# Fitting an antibody to the charged loops of YbaB

How does an antibody grip a surface that water already suits so well? This site on YbaB, a conserved DNA-binding protein from Amycolatopsis, sets aspartates and serines beside helical arginines, with only scattered greasy patches. A binder has to pay for displacing water from these polar groups while accommodating charges of both signs.

We follow an antibody Fv through a series of mutations, each step starting from the best design so far. All structures here are computer models, and their effects on binding are predicted rather than measured.

Target sequence: MDGQLRYRELTSALREIRDALTEVRGIADSPDGLIRATTDGHGRLLELELDPRIYRSSDSQALTTAIADTVHAAAEAAEAEIARIGGKLLTPSTGC

Starting antibody: VH: EVQLQQSGPELVQPGASVKISCKTSGYTLTSNWIHWVKQSHGKSLEWIGGIYLNTGRTSYKQSFKDKATLTVDKSSSTAYMELNSLTSEDSAVYYCATATFGYWGQGTLVTVSA VL: DILLTQSPAILSVSPGERVSFSCRASQSIDENLHWFQQRINGSPRLLIEYADTLESGIPSRFSGSGSGTDFTLTINSVESEDIADYYCQQFDSSTATFGSGTKLEIK

Here is the predicted structure of the unmutated complex.
Amino acid sequence: MDGQLRYRELTSALREIRDALTEVRGIADSPDGLIRATTDGHGRLLELELDPRIYRSSDSQALTTAIADTVHAAAEAAEAEIARIGGKLLTPSTGC
Amino acid sequence: EVQLQQSGPELVQPGASVKISCKTSGYTLTSNWIHWVKQSHGKSLEWIGGIYLNTGRTSYKQSFKDKATLTVDKSSSTAYMELNSLTSEDSAVYYCATATFGYWGQGTLVTVSA
Amino acid sequence: DILLTQSPAILSVSPGERVSFSCRASQSIDENLHWFQQRINGSPRLLIEYADTLESGIPSRFSGSGSGTDFTLTINSVESEDIADYYCQQFDSSTATFGSGTKLEIK
Repeated sequence: MDGQLRYRELTSALREIRDALTEVRGIADSPDGLIRATTDGHGRLLELELDPRIYRSSDSQALTTAIADTVHAAAEAAEAEIARIGGKLLTPSTGC
Repeated sequence: EVQLQQSGPELVQPGASVKISCKTSGYTLTSNWIHWVKQSHGKSLEWIGGIYLNTGRTSYKQSFKDKATLTVDKSSSTAYMELNSLTSEDSAVYYCATATFGYWGQGTLVTVSA
Repeated sequence: DILLTQSPAILSVSPGERVSFSCRASQSIDENLHWFQQRINGSPRLLIEYADTLESGIPSRFSGSGSGTDFTLTINSVESEDIADYYCQQFDSSTATFGSGTKLEIK
């Protein structure tokens, strides 16, 4: 009885976290403002926006590095949001 | 229209700290970098670093990593720069600017007096 | 470490003359070079981005050229309102560098 109730409470909390994670988005811009990346809660790239001014440079290695850095920053933002959601859903509010 | 409004002039003692602000308007709150630039009298512009308003992510020029601390208050769309352990070499005008440097604040004069 | 060297430090010309400002990068930066104007008591103002692209609202007497390491800002016919300091700048996605500047004086 008690073990079965605790199992249901755990699985319900895990479902709530999973559902909240489907809505997570991480967004980041490159420091020069020319690249924006958007990821989901798993760090998968959803959108990549490039300002046309980036085409004025022929340095493809610099561009790919800047894109990769921006995608990583978006994933880090998503991870921070995940941690915030998980802490809020799994622990009693200590800031309330 | 994008505007950057900086806090007023500061007269401070050596060894103290100062915190100056850059309030943004018309600049989207979640997706923008604010950069900080130093200009000493008779000298060129020197980039200090930048902060991403959405997350507080920072990028610093190496020489300023131990001098400047960049923070943001998302609710007020305000970026801050704190300068510590002030010396006369820190006396300058400090500007904030947008990511492409297309918009600049009016500048904040910091004077460190003996 | 990219250094931007501007020369000369001071340009002194008469109204209506053509003037050119030089900026040299320590290594190739393609077209990633921007020009700024700073009038006395004013904030810097973007004039030219990516070597040759005139910013909106900037008079057509301003133009930029160059690629690689050598860049030029030109004012075709100098006006009294052009009295200012002029800076070149490079931003390599994470850090920015400014040149030492050239002061424009009108005789």

Numbering runs sequentially along each chain, rather than by an antibody convention. Antibody residues are labelled heavy or light, and all others belong to the target.

## Step 1: heavy W33F

If the binder takes on heavy W33F, its engagement with the target will likely be severely impaired. Heavy Trp33, in CDR-H1, lies against Asp29, Ser30 and Pro31 and hydrogen bonds to the backbone of the first two. Phenylalanine offers a smaller ring and no NH donor, which may be why the variant finds no reliable binding position. Tryptophan stays.

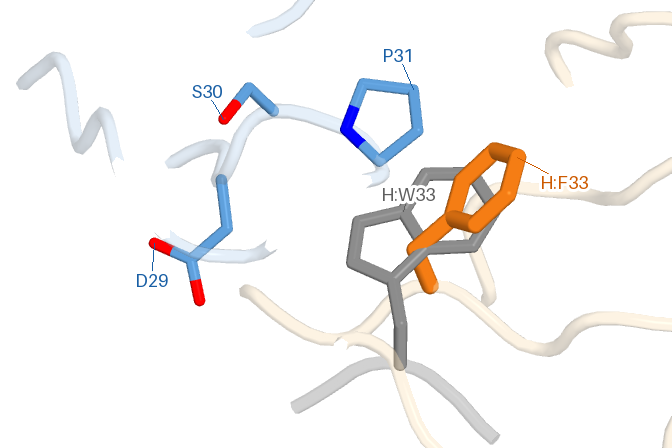
Heavy W33F beside target Asp29, Ser30 and Pro31, with the old side chain in gray, the new one in orange and target residues in blue. Each close-up shows one of several predicted models, with close polar atoms joined by dashes; the description keeps to bonds found in a majority of the models.

## Step 2: light E31D

Under light E31D, predicted binding is worse. Light Glu31, in CDR-L1, forms a salt bridge with Arg56. Aspartate has the same charge but is one carbon shorter, so reach may be the problem, although the variant's placement is too uncertain to tell. Glutamate stays.

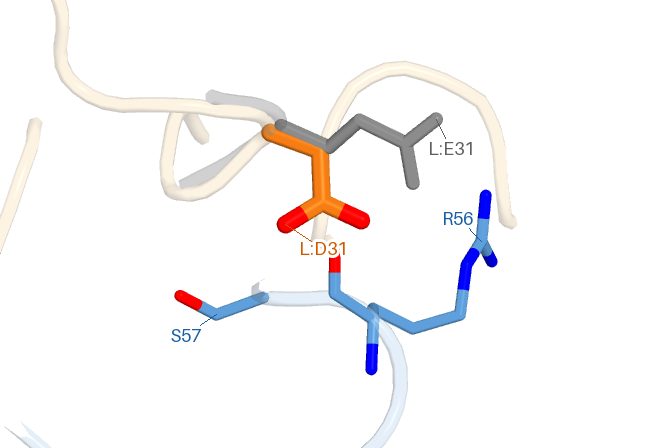
Light E31D near target Arg56 and Ser57, with the variant laid onto the earlier design's pose.

## Step 3: heavy Y52F and light F91L

The variant with heavy Y52F and light F91L is predicted to bind about as well as the best design so far. Without its hydroxyl, heavy residue 52 in CDR-H2 still rests on Ala28 but loses its packing and backbone hydrogen bond with Asp29. Light Leu91 in CDR-L3 touches Asp32, where phenylalanine also covered Pro31.

Heavy Trp33 loses its bond to Ser30 too, but new packing on Ala77, Arg56 and Leu34 may compensate. Neither mutation is kept.

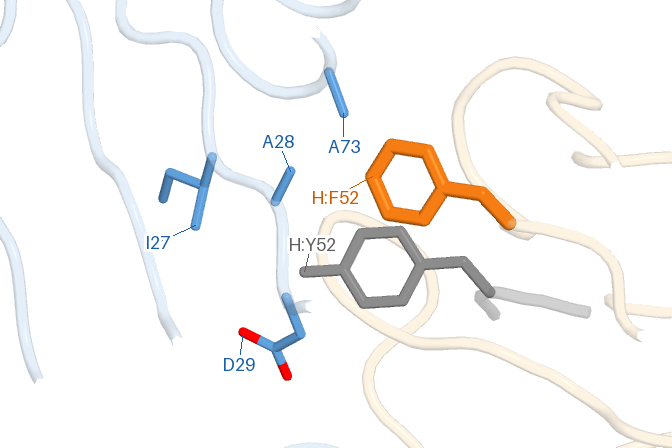
Heavy Y52F beside target Ile27, Ala28, Asp29 and Ala73.

## Step 4: heavy W33L

With heavy W33L, affinity probably sinks far below that of the best design so far. Leucine is hydrophobic, but it has neither tryptophan's broad face for the Asp29–Pro31 stretch nor its hydrogen bond donor. Again no dependable pose emerges, suggesting that greasiness alone is not enough here. The mutation is dropped.

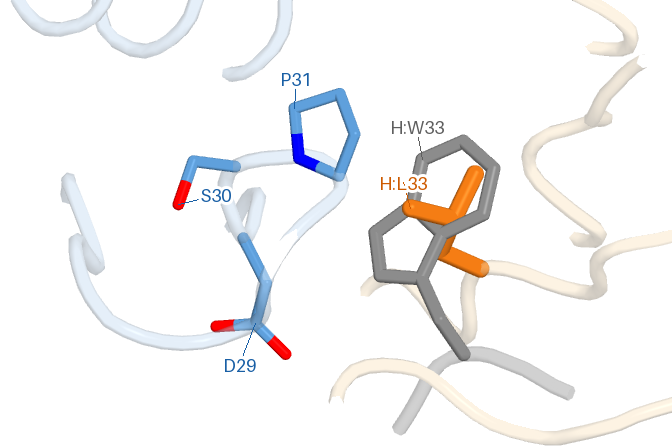
Heavy W33L beside target Asp29, Ser30 and Pro31.

## Step 5: heavy T100R

With heavy T100R in place, modelled binding is stronger. Threonine at this CDR-H3 position only grazes Asp32 and Arg53, whereas the longer arginine lies against Leu34 and Arg53. Light Glu31 also gains packing on Arg56, and the backbone of light Tyr50 hydrogen bonds to that residue. These gains apparently outweigh placing a positive charge near Arg53. This becomes the best design so far.

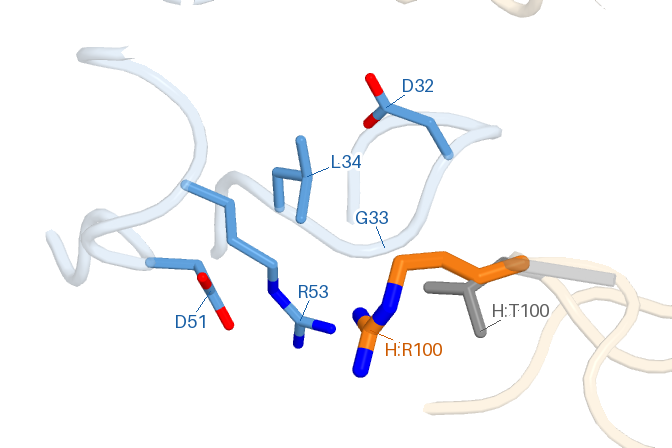
Heavy T100R among target Asp32, Gly33, Leu34, Asp51 and Arg53.

## Step 6: light T53E

If light T53E is applied, binding is expected to stay flat. Light Thr53, in CDR-L2, hydrogen bonds to Arg56, while glutamate packs and forms salt bridges with both Arg53 and Arg56. Heavy Tyr52 gains a hydrogen bond to Asp29, but heavy Arg100 stops packing on Arg53. The new bridges may barely repay the cost of stripping water from the charges. Threonine stays.

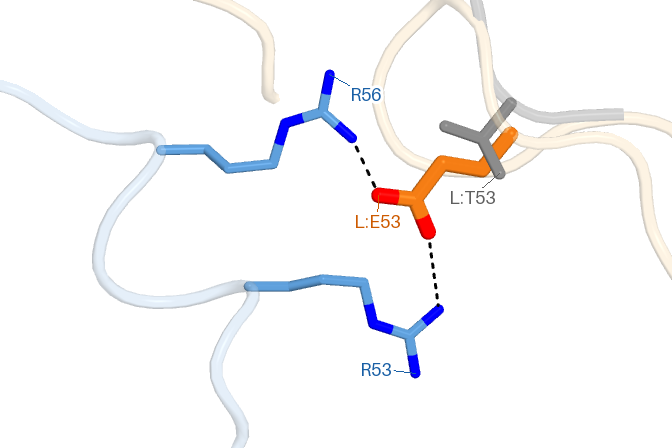
Light T53E beside target Arg53 and Arg56.

## Step 7: heavy Y52D and heavy R100G

If the binder takes on heavy Y52D and heavy R100G, its engagement will likely be enhanced. Heavy Asp52 keeps a hydrogen bond to the Asp29 backbone, though it gives up tyrosine's packing and sits near a like charge. Heavy Gly100 sheds both arginine's packing and its repulsion with Arg53.

Meanwhile, heavy Asn32 hydrogen bonds to Asp29 through both backbone and side chain, and heavy Asn54 bonds to the Ile27 backbone. The smaller residues may let the heavy loops settle against this strand, but neither mutation can take the credit alone. Both are carried forward.

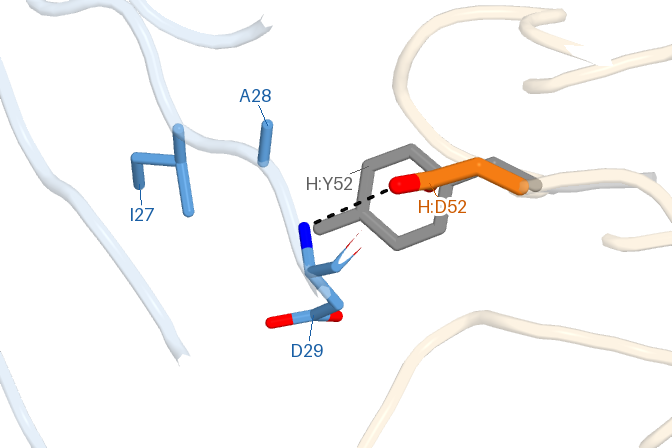
Heavy Y52D beside target Ile27, Ala28 and Asp29.

## Step 8: light F91W and light S93G

Under light F91W and light S93G, predicted binding is essentially unaffected. Tryptophan covers Pro31 and Asp32 just as phenylalanine does, so the larger ring finds no new partner. Light residue 93 only brushes the target as either serine or glycine. The pair is set aside.

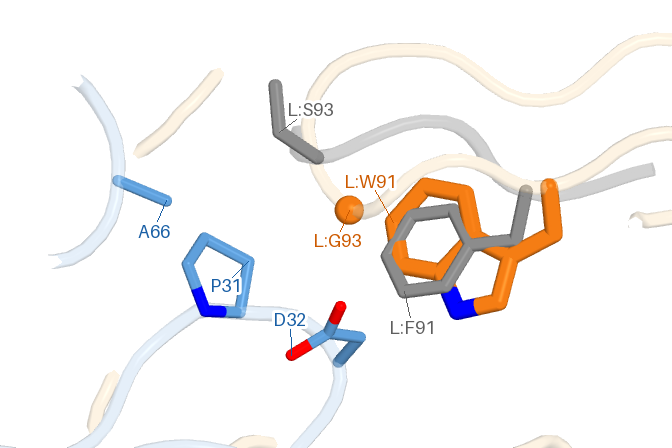
Light F91W and S93G near target Pro31, Asp32 and Ala66.

## Step 9: heavy G100P and light F91L

The variant with heavy G100P and light F91L is computed to bind much like the best design so far. Proline, like glycine, makes only glancing contact, and light Leu91 again keeps Asp32 but lets go of Pro31. Heavy Asn32 loses its side-chain bond to Asp29 while heavy Thr55 gains packing on Ala77, perhaps an even trade. Neither mutation is adopted.

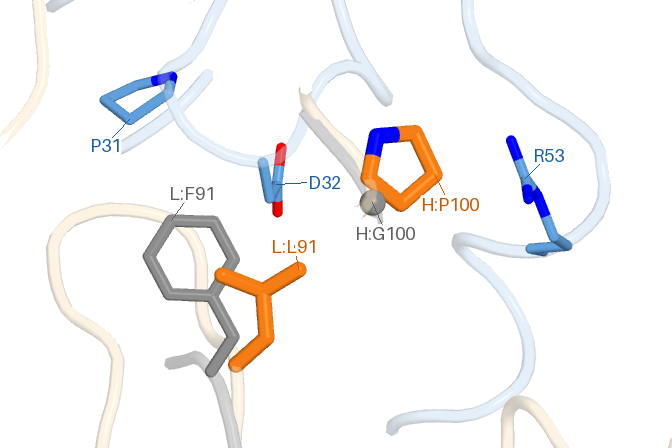
Light F91L and heavy G100P near target Pro31, Asp32 and Arg53.

## Step 10: heavy H35I and light Y50D

With heavy H35I and light Y50D, affinity probably falls far below that of the best design so far. Heavy His35, in CDR-H1, packs on Pro31 and hydrogen bonds to its backbone. Isoleucine cannot make that bond and scarcely reaches the proline.

In CDR-L2, light Asp50 gains a salt bridge with Arg56 but loses tyrosine's packing on Arg53 and its backbone bond to Arg56. The bridge from light Glu31 also disappears, so one ion pair merely replaces another. Either mutation could drive the drop, and both are discarded.

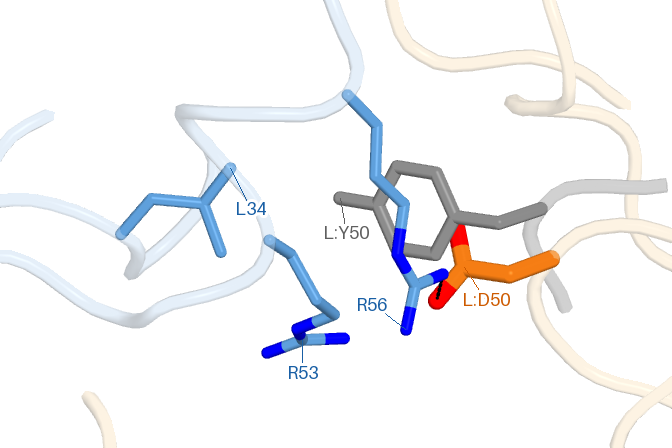
Light Y50D beside target Leu34, Arg53 and Arg56.

## Step 11: light T53E

With light T53E in place, now alongside heavy Asp52 and Gly100, modelled binding is about the same. Glutamate again trades threonine's hydrogen bond for salt bridges with both arginines. Light Glu49 already pairs with Arg53, and light Glu31 and Asp52 with Arg56, so another acid may be redundant. Threonine remains.

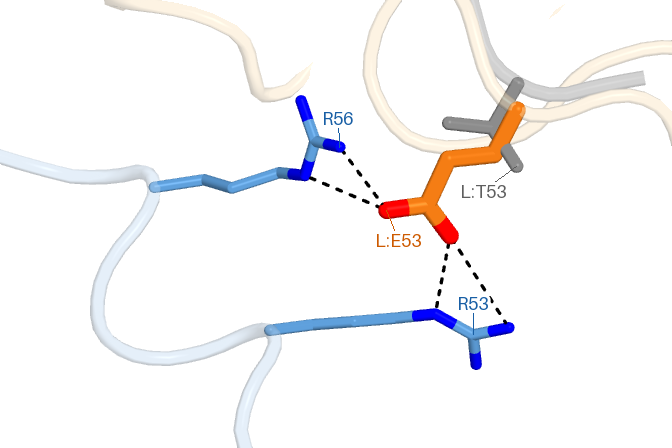
Light T53E next to target Arg53 and Arg56.

## Step 12: light D30H and light E49K

If light D30H and light E49K are applied, binding is expected to go down. Light Asp30, in CDR-L1, hydrogen bonds to Ser57 and the Ser58 backbone, while histidine only leans on these serines. At light framework position 49, lysine turns a salt bridge with Arg53 into a like-charge encounter. Light Tyr50 also stops packing on Arg56. Both mutations plausibly contribute, and neither is kept.

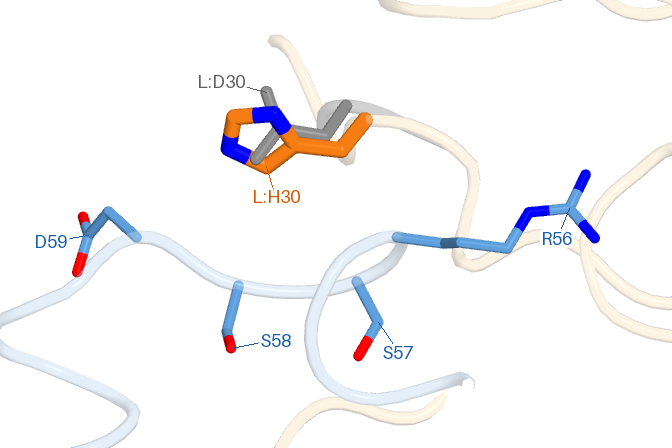
Light D30H beside target Arg56, Ser57, Ser58 and Asp59.

## Step 13: heavy S31Q

If the binder takes on heavy S31Q, its engagement will likely be preserved. In the current design, this CDR-H1 serine nestles against Asp29 and Gly33, whereas glutamine only skims Asp29, Arg36 and Arg53. In possible compensation, heavy Asn32 now packs on Asp29, and heavy Asp52 no longer crowds that residue's charge. Serine stays.

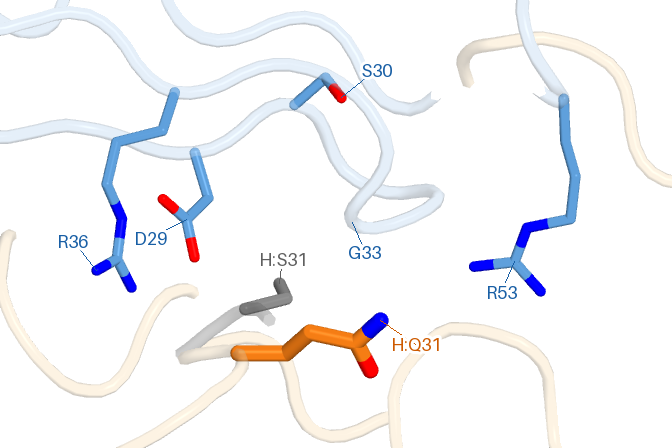
Heavy S31Q among target Asp29, Ser30, Gly33, Arg36 and Arg53.

## Step 14: heavy L29Y and light E49D

Under heavy L29Y and light E49D, predicted binding hardly changes. Heavy Leu29, in CDR-H1, just grazes Arg36, and tyrosine makes no lasting contact. Light Asp49 retains the salt bridge to Arg53, suggesting that either acid is long enough here. The pair is not adopted.

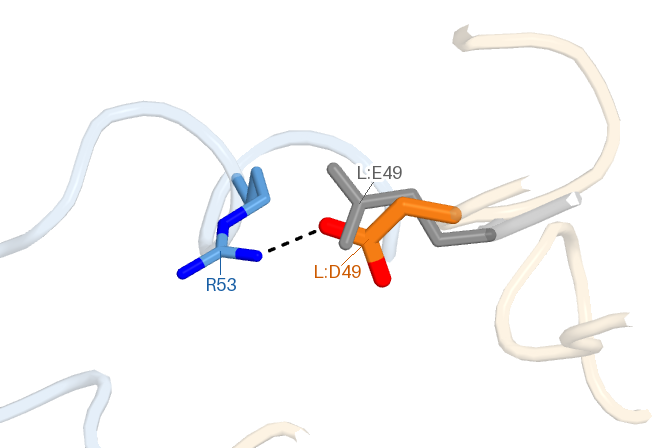
Light E49D beside target Arg53.

## Step 15: light N32Q and light F91Y

The variant with light N32Q and light F91Y is predicted to be a stronger binder than the best design so far. In CDR-L1, the longer glutamine packs against Ser57, which asparagine barely reaches. Light Tyr91 keeps contact with Asp32 but not Pro31.

Two hydrogen bonds also appear, one between the backbones of light Glu31 and Arg56, the other from the light Ser93 backbone to Asp32. The light chain seems to seat more closely, though the two mutations' contributions cannot be separated. Both are kept.

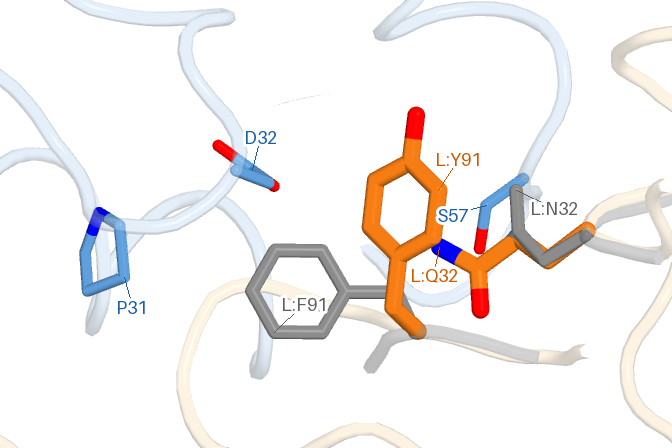
Light F91Y and N32Q near target Pro31, Asp32 and Ser57.

## What this target wants

The step 15 design is the best overall, carrying heavy Y52D and T100G with light N32Q and F91Y. Its interface is modelled with confidence, and its predicted binding is far better than the starting antibody's.

Final antibody: VH: EVQLQQSGPELVQPGASVKISCKTSGYTLTSNWIHWVKQSHGKSLEWIGGIDLNTGRTSYKQSFKDKATLTVDKSSSTAYMELNSLTSEDSAVYYCATAGFGYWGQGTLVTVSA VL: DILLTQSPAILSVSPGERVSFSCRASQSIDEQLHWFQQRINGSPRLLIEYADTLESGIPSRFSGSGSGTDFTLTINSVESEDIADYYCQQYDSSTATFGSGTKLEIK

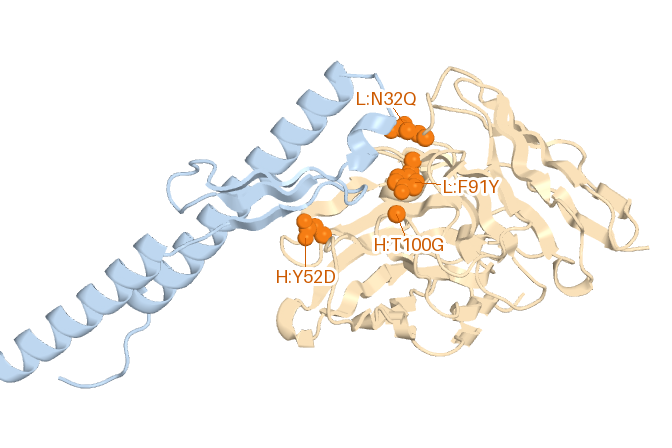
The whole final complex, with the target in pale blue, the binder in pale orange and side chains that differ from the start as orange spheres.

Along the target's Ile27–Pro31 stretch, the predictions favor side chains that hydrogen bond to backbone. Heavy Trp33 has the clearest support, and heavy His35 similarly combines packing with a bond. Heavy Asn32, Asp52 and Asn54 complete the polar network.

Around Arg53 and Arg56, they favor a long acid at light 31, either acid at light 49, and retaining light Asp52 and the ring of light Tyr50. Light Asp30 and Gln32 serve the neighboring serines. Light 91 and heavy 100 appear more accommodating, with tyrosine and glycine in the best combination.

Avoid replacing heavy Trp33 with a plain hydrophobe or shortening light Glu31. Paired mutations also caution against giving up the contacts of heavy His35, light Tyr50 or light Asp30, or reversing the charge at light 49. Extra salt bridges from light 53 bring no predicted gain, while every predicted improvement comes with a new hydrogen bond involving backbone.